# Shaping a nanobody against a plasmid stabilization system protein

An arginine stands out on one helix of the target, a plasmid stabilization system protein from Cyclobacteriaceae. Set among leucines and an isoleucine, it offers a binder both a hydrocarbon stem to lean on and a positively charged tip.

Target sequence: MIFKVKFLPASKGDIDEIFSWYEKQNKIAAKKFLIGLRSKLKYIQKHPLHCQVVYKGIRSILIDKFPYQIHFLVEEDTSLIIVFSITHTSRDPEVWKKRLK

Starting nanobody (VHH): ELQLVESGGGLVQAGGSLTVSCAASGFTFSDYAMGWSRQAPGKERELVAGINRFDLTTYADTVKGRFTISRDNAKNTLYLQMNSLKPEDTAMYYCARSGFRYLPDFGDFDYWGQGTQVTVSG

In silico complex, binder last:
């Protein structure tokens, strides 16, 4: 069974912020960021439980070549992956932990 | 009124080529990610190809290398060029709009057209 990816509204905002920042600097880097993000989301769909749990069921995975990580929850009963955040690896974890509610 | 109207479907021999197109109206076409989905009888609808507003494309593994999605924002038209067609490509092909502008392969599609039938014989 293939898991469906859903994004919290705040995580869509994360993508917009990151993409806009890279696009202002280097449009090639902005596209590479989206390609890297897509690659990891597809990995998560195939291997939803392989990523380490880092807090209250939330799992994390790094986007290759970029200092950003995806935080997500796997709901096995409904075959859903819920993306909570895409944030810089140095950012305060409270930013995405607050989104659990 | 928002409309997506597919055309260009038909009967084609295996190994042949076909282009389907989708005329969009009632919204700002260039702001949206778009996709082609297909549904064969007795099967679930599947995303075949997607393209975001920045021309980043995605393809299902079953069509990669054979199908090409493109868009013409000046004509409000989405295209799917299908080469090396196989009988298993037989399906109703639907044009779809996504509200998630970055990654159409992970977005919810909020509008579909009525579809155009592609039938591959041989």
């Amino acid at each position: 069974m293939i898991f469906k990816v859903k994004f919290l509204p705040a995580s869509k905002g994360d993508i917009d912020e990151i993409f806009s920042w890279y696009e202002k600097q280097n449009k090639i880097a902005a596209k590479k960021f989206l390609i890297g993000l897509r690659s990891k989301l597809k990995y998560i769909q195939k291997h939803p439980l392989h990523c380490q749990v880092v807090y209250k069921g939330i799992r994390s995975i790094l986007i290759d070549k970029f200092p950003y990580q995806i935080h997500f929850l796997v709901e096995e009963d409904t075959s859903l992956i819920i993306v909570f955040s895409i944030t810089h690896t140095s950012r305060d974890p409270e930013v995405w932990k607050k989104r659990l509610k | 009124e928002l409309q997506l109207v597919e055309s260009g479907g038909g009967l084609v021999q295996a190994g042949g080529s076909l282009t389907v197109s989708c005329a969009a109206s009632g919204f700002t076409f260039s702001d949206y990610a778009m996709g082609w989905s297909r549904q064969a009888p007795g099967k679930e609808r599947e995303l075949v190809a997607g393209i975001n507003r920045f021309d980043l494309t995605t393809y299902a593994d079953t069509v990669k290398g054979r199908f090409t999605i493109s868009r013409d924002n000046a004509k409000n038209t989405l295209y799917l060029q299908m080469n090396s067609l196989k009988p298993e490509d037989t399906a109703m092909y639907y044009c779809a709009r996504s509200g998630f502008r970055y990654l159409p392969d992970f977005g919810d599609f909020d509008y579909w057209g009525q579809g155009t039938q592609v039938t591959v014989s041989g």

All structures and outcomes here are computed, so each verdict on binding describes a predicted interface that no experiment has tested. Numbering runs sequentially along each chain and follows no antibody scheme.

The starting binder meets that arginine, Arg38, with two loops. In CDR2, Phe54 rests on target Phe19, Leu56 lies against target Leu34, Ile35 and Arg38, and Thr57 makes a backbone hydrogen bond to the arginine. In CDR3, Phe100, Tyr102, Leu103 and Phe106 cover a largely hydrophobic surface spanning the target's helices and a strand. Each trial alters the parent, meaning the best design so far.

## The basic patch at target Arg38 and Lys42

Trial 1, T58E, gives a poorer predicted binder. Binder Thr58 only grazes target Arg38, whereas glutamate lies along it and forms salt bridges with it and target Lys42. The charges match, but binder Thr57 loses its backbone hydrogen bond and binder Asp108 its salt bridge to target Lys6, which may outweigh the gain.

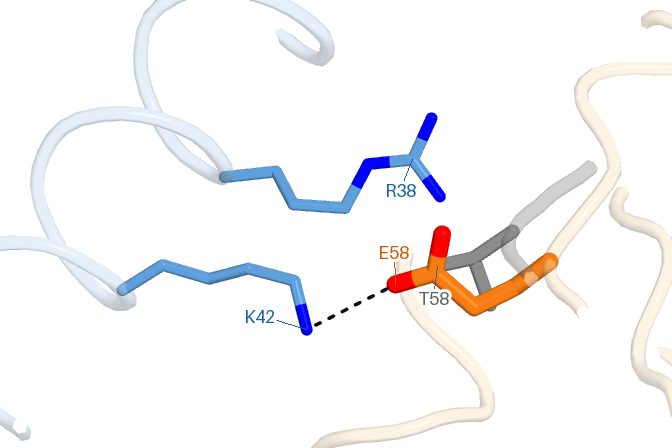
T58E beside target Arg38 and Lys42, with the old side chain in gray, the new one in orange and target residues in blue. Dashes in these pictures mark polar contacts in a single prediction; the discussion ignores those that don't recur across predictions.

In trial 2, T58D makes a far poorer predicted binder. The complex cannot be modelled reliably, so there are no new contacts to interpret. Aspartate holds its charge closer to the backbone than glutamate does, and may be harder to accommodate here.

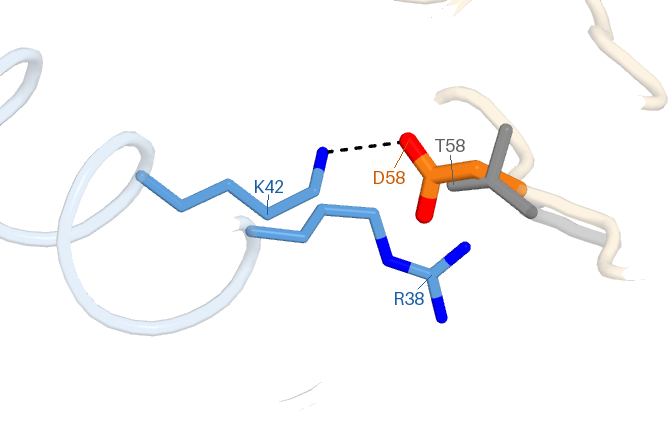
T58D with target Arg38 and Lys42.

Trial 3 combines T58E/D105E, and the result is a better predicted binder that becomes the parent. Binder Glu58 again pairs with target Arg38 and Lys42. Lengthening the acid at binder position 105 moves its salt bridge from Lys42 to Arg38, while binder Phe100 slips off target Lys12. Only D105E separates this design from trial 1, so it helps when Glu58 is present, perhaps by letting the acids share the basic patch more comfortably.

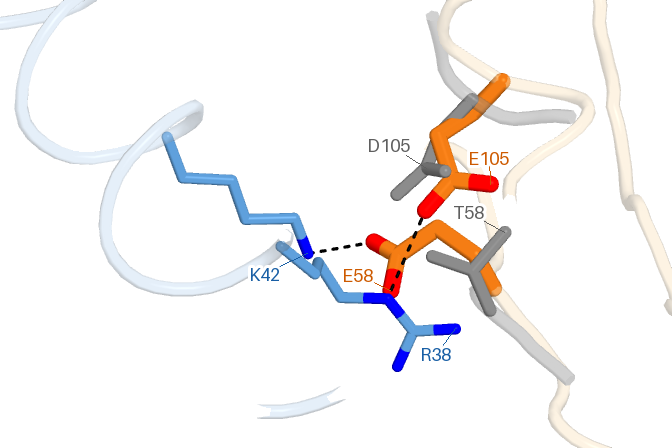
T58E/D105E with target Arg38 and Lys42.

## The hydrophobic face and the strand beside it

With L103F/F106Y, trial 4 yields a better predicted binder, and both substitutions carry forward. Binder Leu103 touches target Leu37 and Arg38, and the larger phenylalanine also reaches Leu34 and Leu41. Binder Tyr106 gives up target Arg38 but stays against Val5, Phe7, Leu41 and Gln45, adding a hydrogen bond to that glutamine. Elsewhere, binder Phe54 gains target Leu34 and binder Phe100 recovers target Lys12. Fuller packing and the new bond could both contribute, and this trial alone cannot separate them.

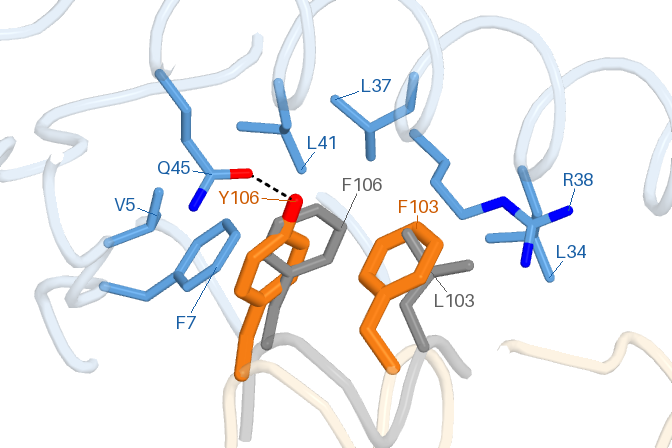
L103F/F106Y among target Val5, Phe7, Leu34, Leu37, Arg38, Leu41 and Gln45.

The F54D/L56S variant of trial 5 is a poorer predicted binder. The parent's side chains together cover target Phe19, Leu34, Ile35 and Arg38, while their small polar replacements find no lasting partner. The binder shifts, losing the Thr57 hydrogen bond and the Glu58 salt bridges. New contacts, including a salt bridge from binder Arg53 to target Glu23, apparently fail to compensate.

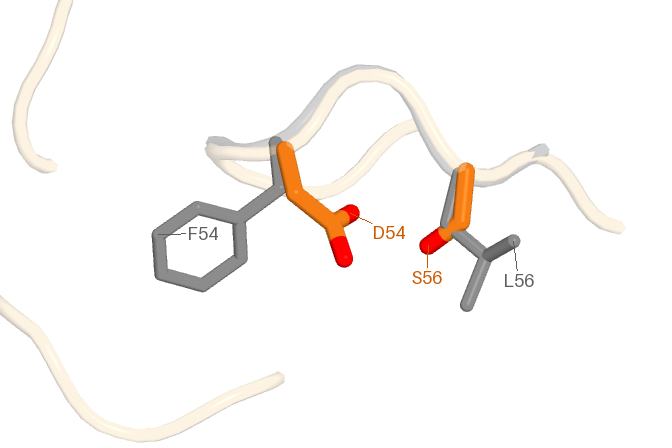
F54D/L56S, with the old binder laid onto the new pose and no target residue near enough to draw.

Trial 6 applies the reversion Y106F and produces a poorer predicted binder. Without its hydroxyl, the ring loses the hydrogen bond to target Gln45 and no longer settles against the target. Phenylalanine does pack here in the starting design, so the hydroxyl seems to help seat the ring in this version of the loop, which carries Phe103.

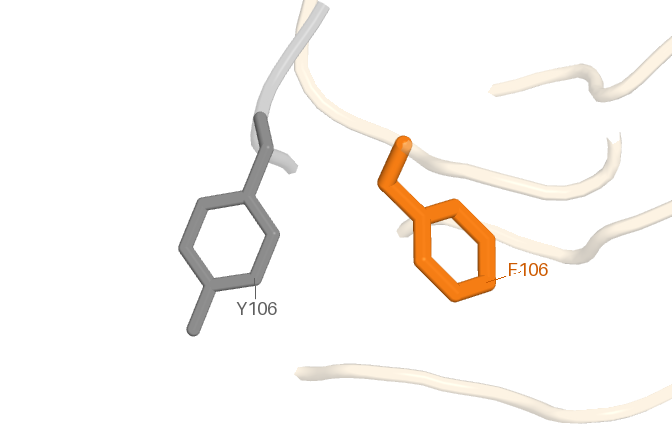
Y106F, with the old binder overlaid on the new pose and no target residue within drawing range.

## Around target Asp16 and Phe19

A better predicted binder, and the next parent, comes from R101K in trial 7. Binder Arg101 hardly reaches target Asp16, while lysine forms a salt bridge with it. Both are positive, so the difference presumably lies in how the slimmer lysine fits.

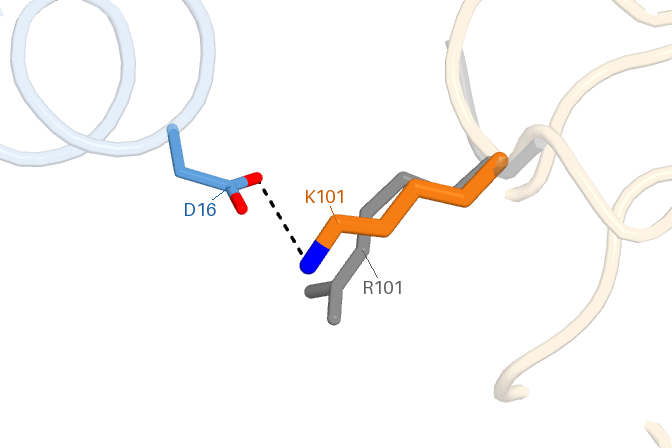
R101K beside target Asp16.

Y102F, in trial 8, leaves an equally good predicted binder, near enough, and the parent keeps tyrosine. Either ring lies against target Ile15, Asp16, Phe19 and Leu34, and only the hydrogen bond to Asp16 disappears. Removing a hydroxyl thus matters at binder position 106 but hardly at 102, where ring packing probably does most of the work.

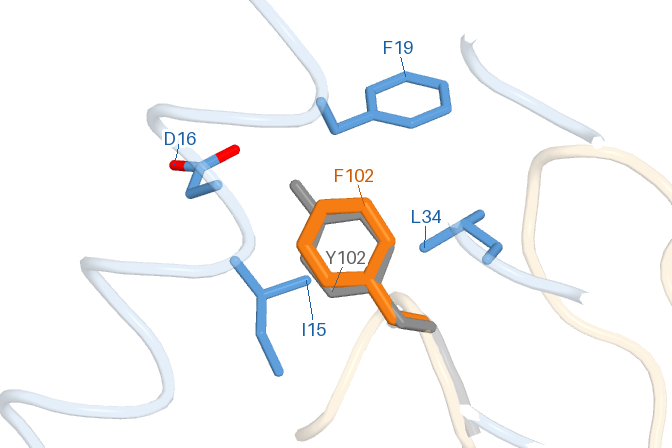
Y102F against target Ile15, Asp16, Phe19 and Leu34.

Trial 9 makes F54V, a comparable predicted binder that is not retained. Valine still touches target Phe19, loses target Leu34 and gains a backbone hydrogen bond to target Lys31. The salt bridge between binder Glu105 and target Arg38 also lapses. A smaller hydrophobic side chain appears sufficient at position 54.

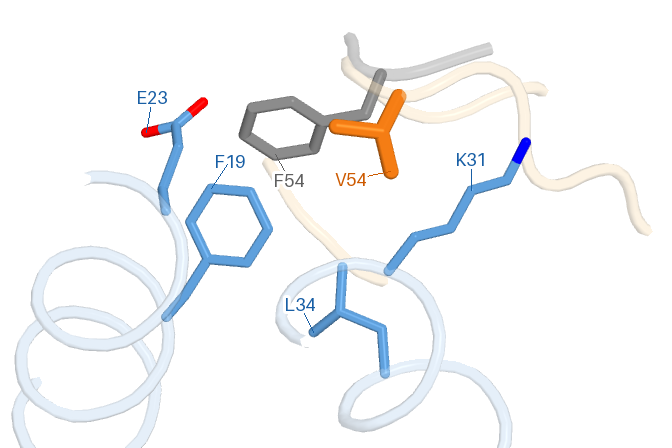
F54V with target Phe19, Glu23, Lys31 and Leu34.

## Across the site, from target Ile35 to the strand

In trial 10, L56S/Y106F is a far poorer predicted binder. Binder Leu56 rests on target Ile35 in the parent, and Tyr106 on the strand and target Gln45, but neither replacement keeps a stable contact. The binder's Thr57 hydrogen bond and Lys101 salt bridge vanish too. The drop exceeds that of Y106F alone, suggesting that weakening both loops compounds the damage, although the parents differ.

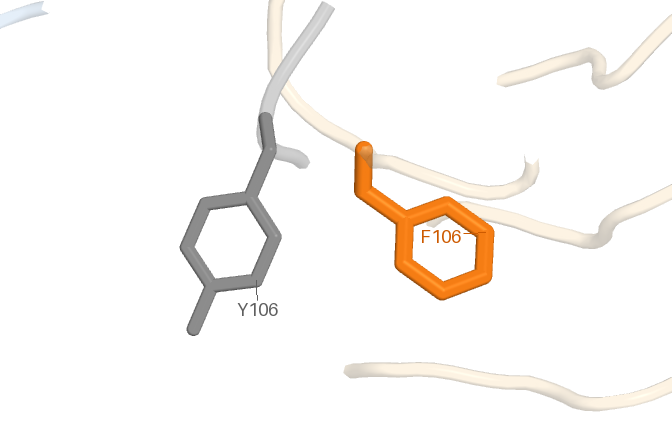
Y106F from trial 10, with the old binder laid onto the new pose and no target residue close enough to show.

Trial 11, L56F/F100I/Y106F, also gives a far poorer predicted binder. Binder Phe56 keeps target Ile35, while binder Ile100 holds target Phe7 and Lys12 but misses Ile15. Binder Phe106 packs this time, though without target Phe7 or the bond to Gln45, and binder Thr57 loses its hydrogen bond. The blame cannot be divided, but hydrophobic character alone is evidently not enough.

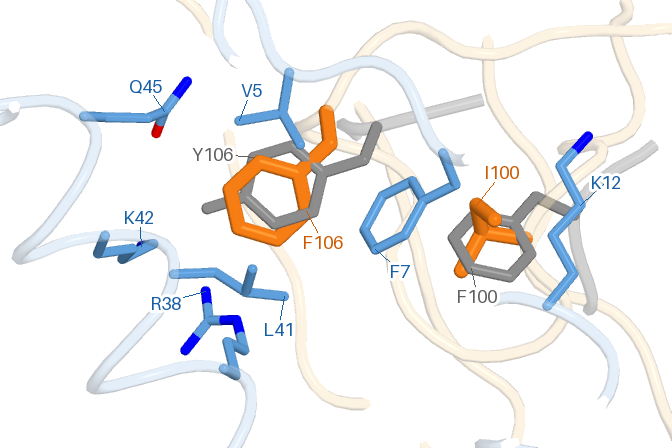
F100I/Y106F with target Val5, Phe7, Lys12, Arg38, Leu41, Lys42 and Gln45.

L56Y/Y106I turns the parent into a much poorer predicted binder in trial 12. No dependable placement emerges, so contacts cannot explain the result. Extra bulk near target Ile35 and the loss of the ring beside target Gln45 are both plausible causes.

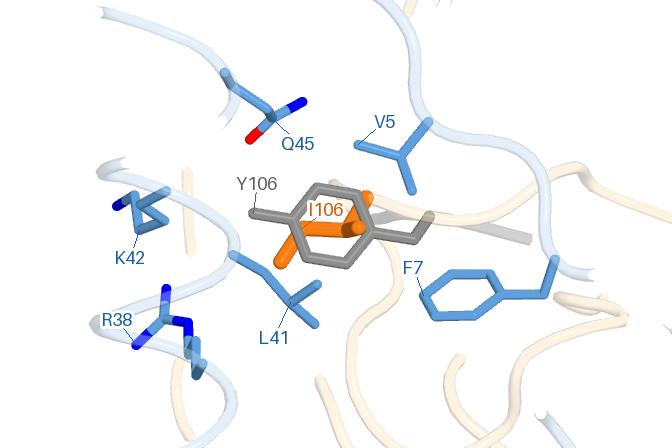
Y106I with target Val5, Phe7, Arg38, Leu41, Lys42 and Gln45.

## Along the target helix from Lys12 to Phe19

Trial 13 introduces F54Y, which is neither a better nor a poorer predicted binder, and the parent stands. Tyrosine keeps target Phe19 and lets go of target Leu34, as valine does. Position 54 therefore seems tolerant among side chains that can still cover Phe19.

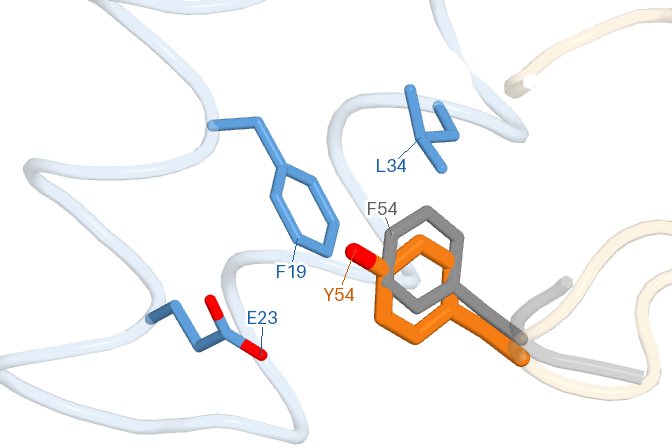
F54Y near target Phe19, Glu23 and Leu34.

From L56I/E58D/Y102R, trial 14 obtains a far poorer predicted binder, with no trustworthy model of the complex. Arginine puts a charge where a ring covers target Ile15, Phe19 and Leu34. Aspartate shortens the acid that reaches the basic patch, recalling trial 2, and isoleucine changes the branching beside target Ile35. Any of these could contribute.

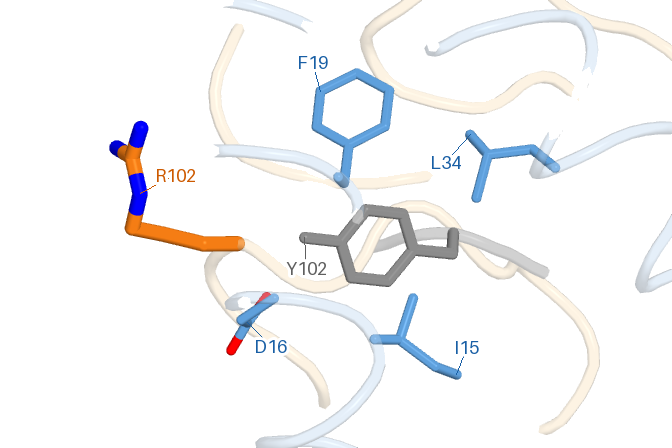
Y102R, with the variant laid onto the earlier design's pose beside target Ile15, Asp16, Phe19 and Leu34.

After K101G in trial 15, the design is about as good a predicted binder as the parent, which stays. Glycine removes the salt bridge to target Asp16, and binder Glu105 loses its own to target Arg38. This qualifies trial 7: since the lysine's bridge is dispensable, that gain may owe more to removing arginine, though the contacts do not settle it.

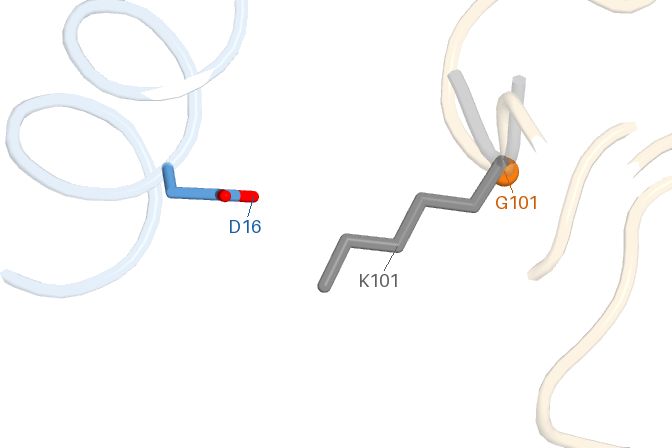
K101G beside target Asp16.

Trial 16 pairs L56K/F100L and delivers a poorer predicted binder. Binder Leu100, like isoleucine earlier, fails to reach target Ile15. Binder Lys56 leaves target Ile35 for Arg38, bringing like charges together, and the binder's Thr57 hydrogen bond and Glu58 salt bridges disappear. Gains elsewhere, such as binder Phe103 reaching target Ile15, apparently fall short.

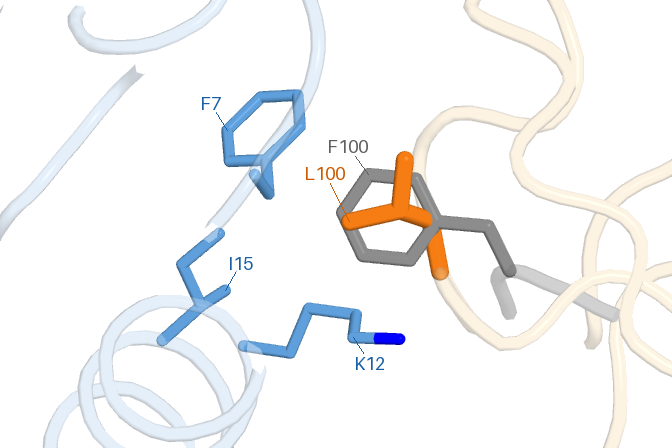
F100L with target Phe7, Lys12 and Ile15.

## CDR2 against the target helix from Lys31 to Lys42

Trial 17, L56Q/T57E/E58T, produces a better predicted binder and is kept. Binder Gln56 trades leucine's contact with target Ile35 for packing against target Leu34 and a hydrogen bond to the backbone of target Lys31. Binder Glu57 merely brushes target Arg38, without threonine's backbone bond, and the restored Thr58 gives up the salt bridges to the basic patch. Glutamine may anchor the loop, and removing Glu58 may help in view of trial 1, but no variant isolates these changes in this parent.

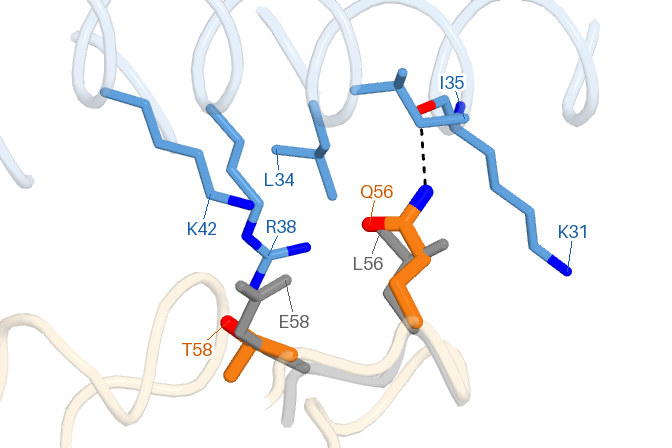
L56Q/E58T with target Lys31, Leu34, Ile35, Arg38 and Lys42.

## The whole interface

The trial 17 design is the best overall, carrying L56Q/T57E/R101K/L103F/D105E/F106Y. It is a far better predicted binder than the start, and its interface is modelled with confidence, although binder framework residue Lys64 sits near the like charge of target Lys42.

Final sequence: ELQLVESGGGLVQAGGSLTVSCAASGFTFSDYAMGWSRQAPGKERELVAGINRFDQETYADTVKGRFTISRDNAKNTLYLQMNSLKPEDTAMYYCARSGFKYFPEYGDFDYWGQGTQVTVSG

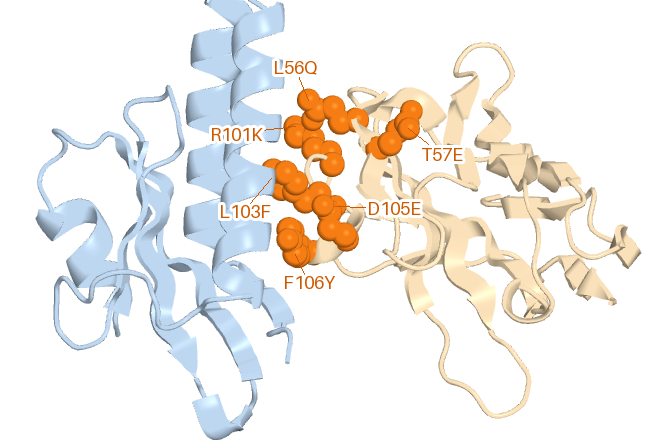
The final complex, with the target in pale blue, the binder in pale orange and side chains that differ from the start as orange spheres.

The predictions favor an aromatic CDR3 spread over this target's hydrophobic face. Binder Phe100 spans target Phe7, Lys12 and Ile15, either tyrosine or phenylalanine at binder position 102 covers target Ile15, Phe19 and Leu34, and binder Phe103 meets target Leu34, Leu37 and Arg38. Tyrosine at binder position 106, bonded to target Gln45, has the most direct support, since positions 100 and 103 change only alongside others.

Around that core, the models favor binder Glu105 facing target Arg38, and lysine over arginine at binder position 101, where glycine also serves. In CDR2 they accept phenylalanine, valine or tyrosine at 54, and prefer Gln56, Glu57 and Thr58 as a set.

Designs fare worse in prediction with aspartate at binder position 58, small polar residues at both 54 and 56, or combinations that remove a ring from 100, 102 or 106. Extra salt bridges are an unreliable guide here, and the predictions favor preserving the aromatic packing first and fitting polar contacts around it.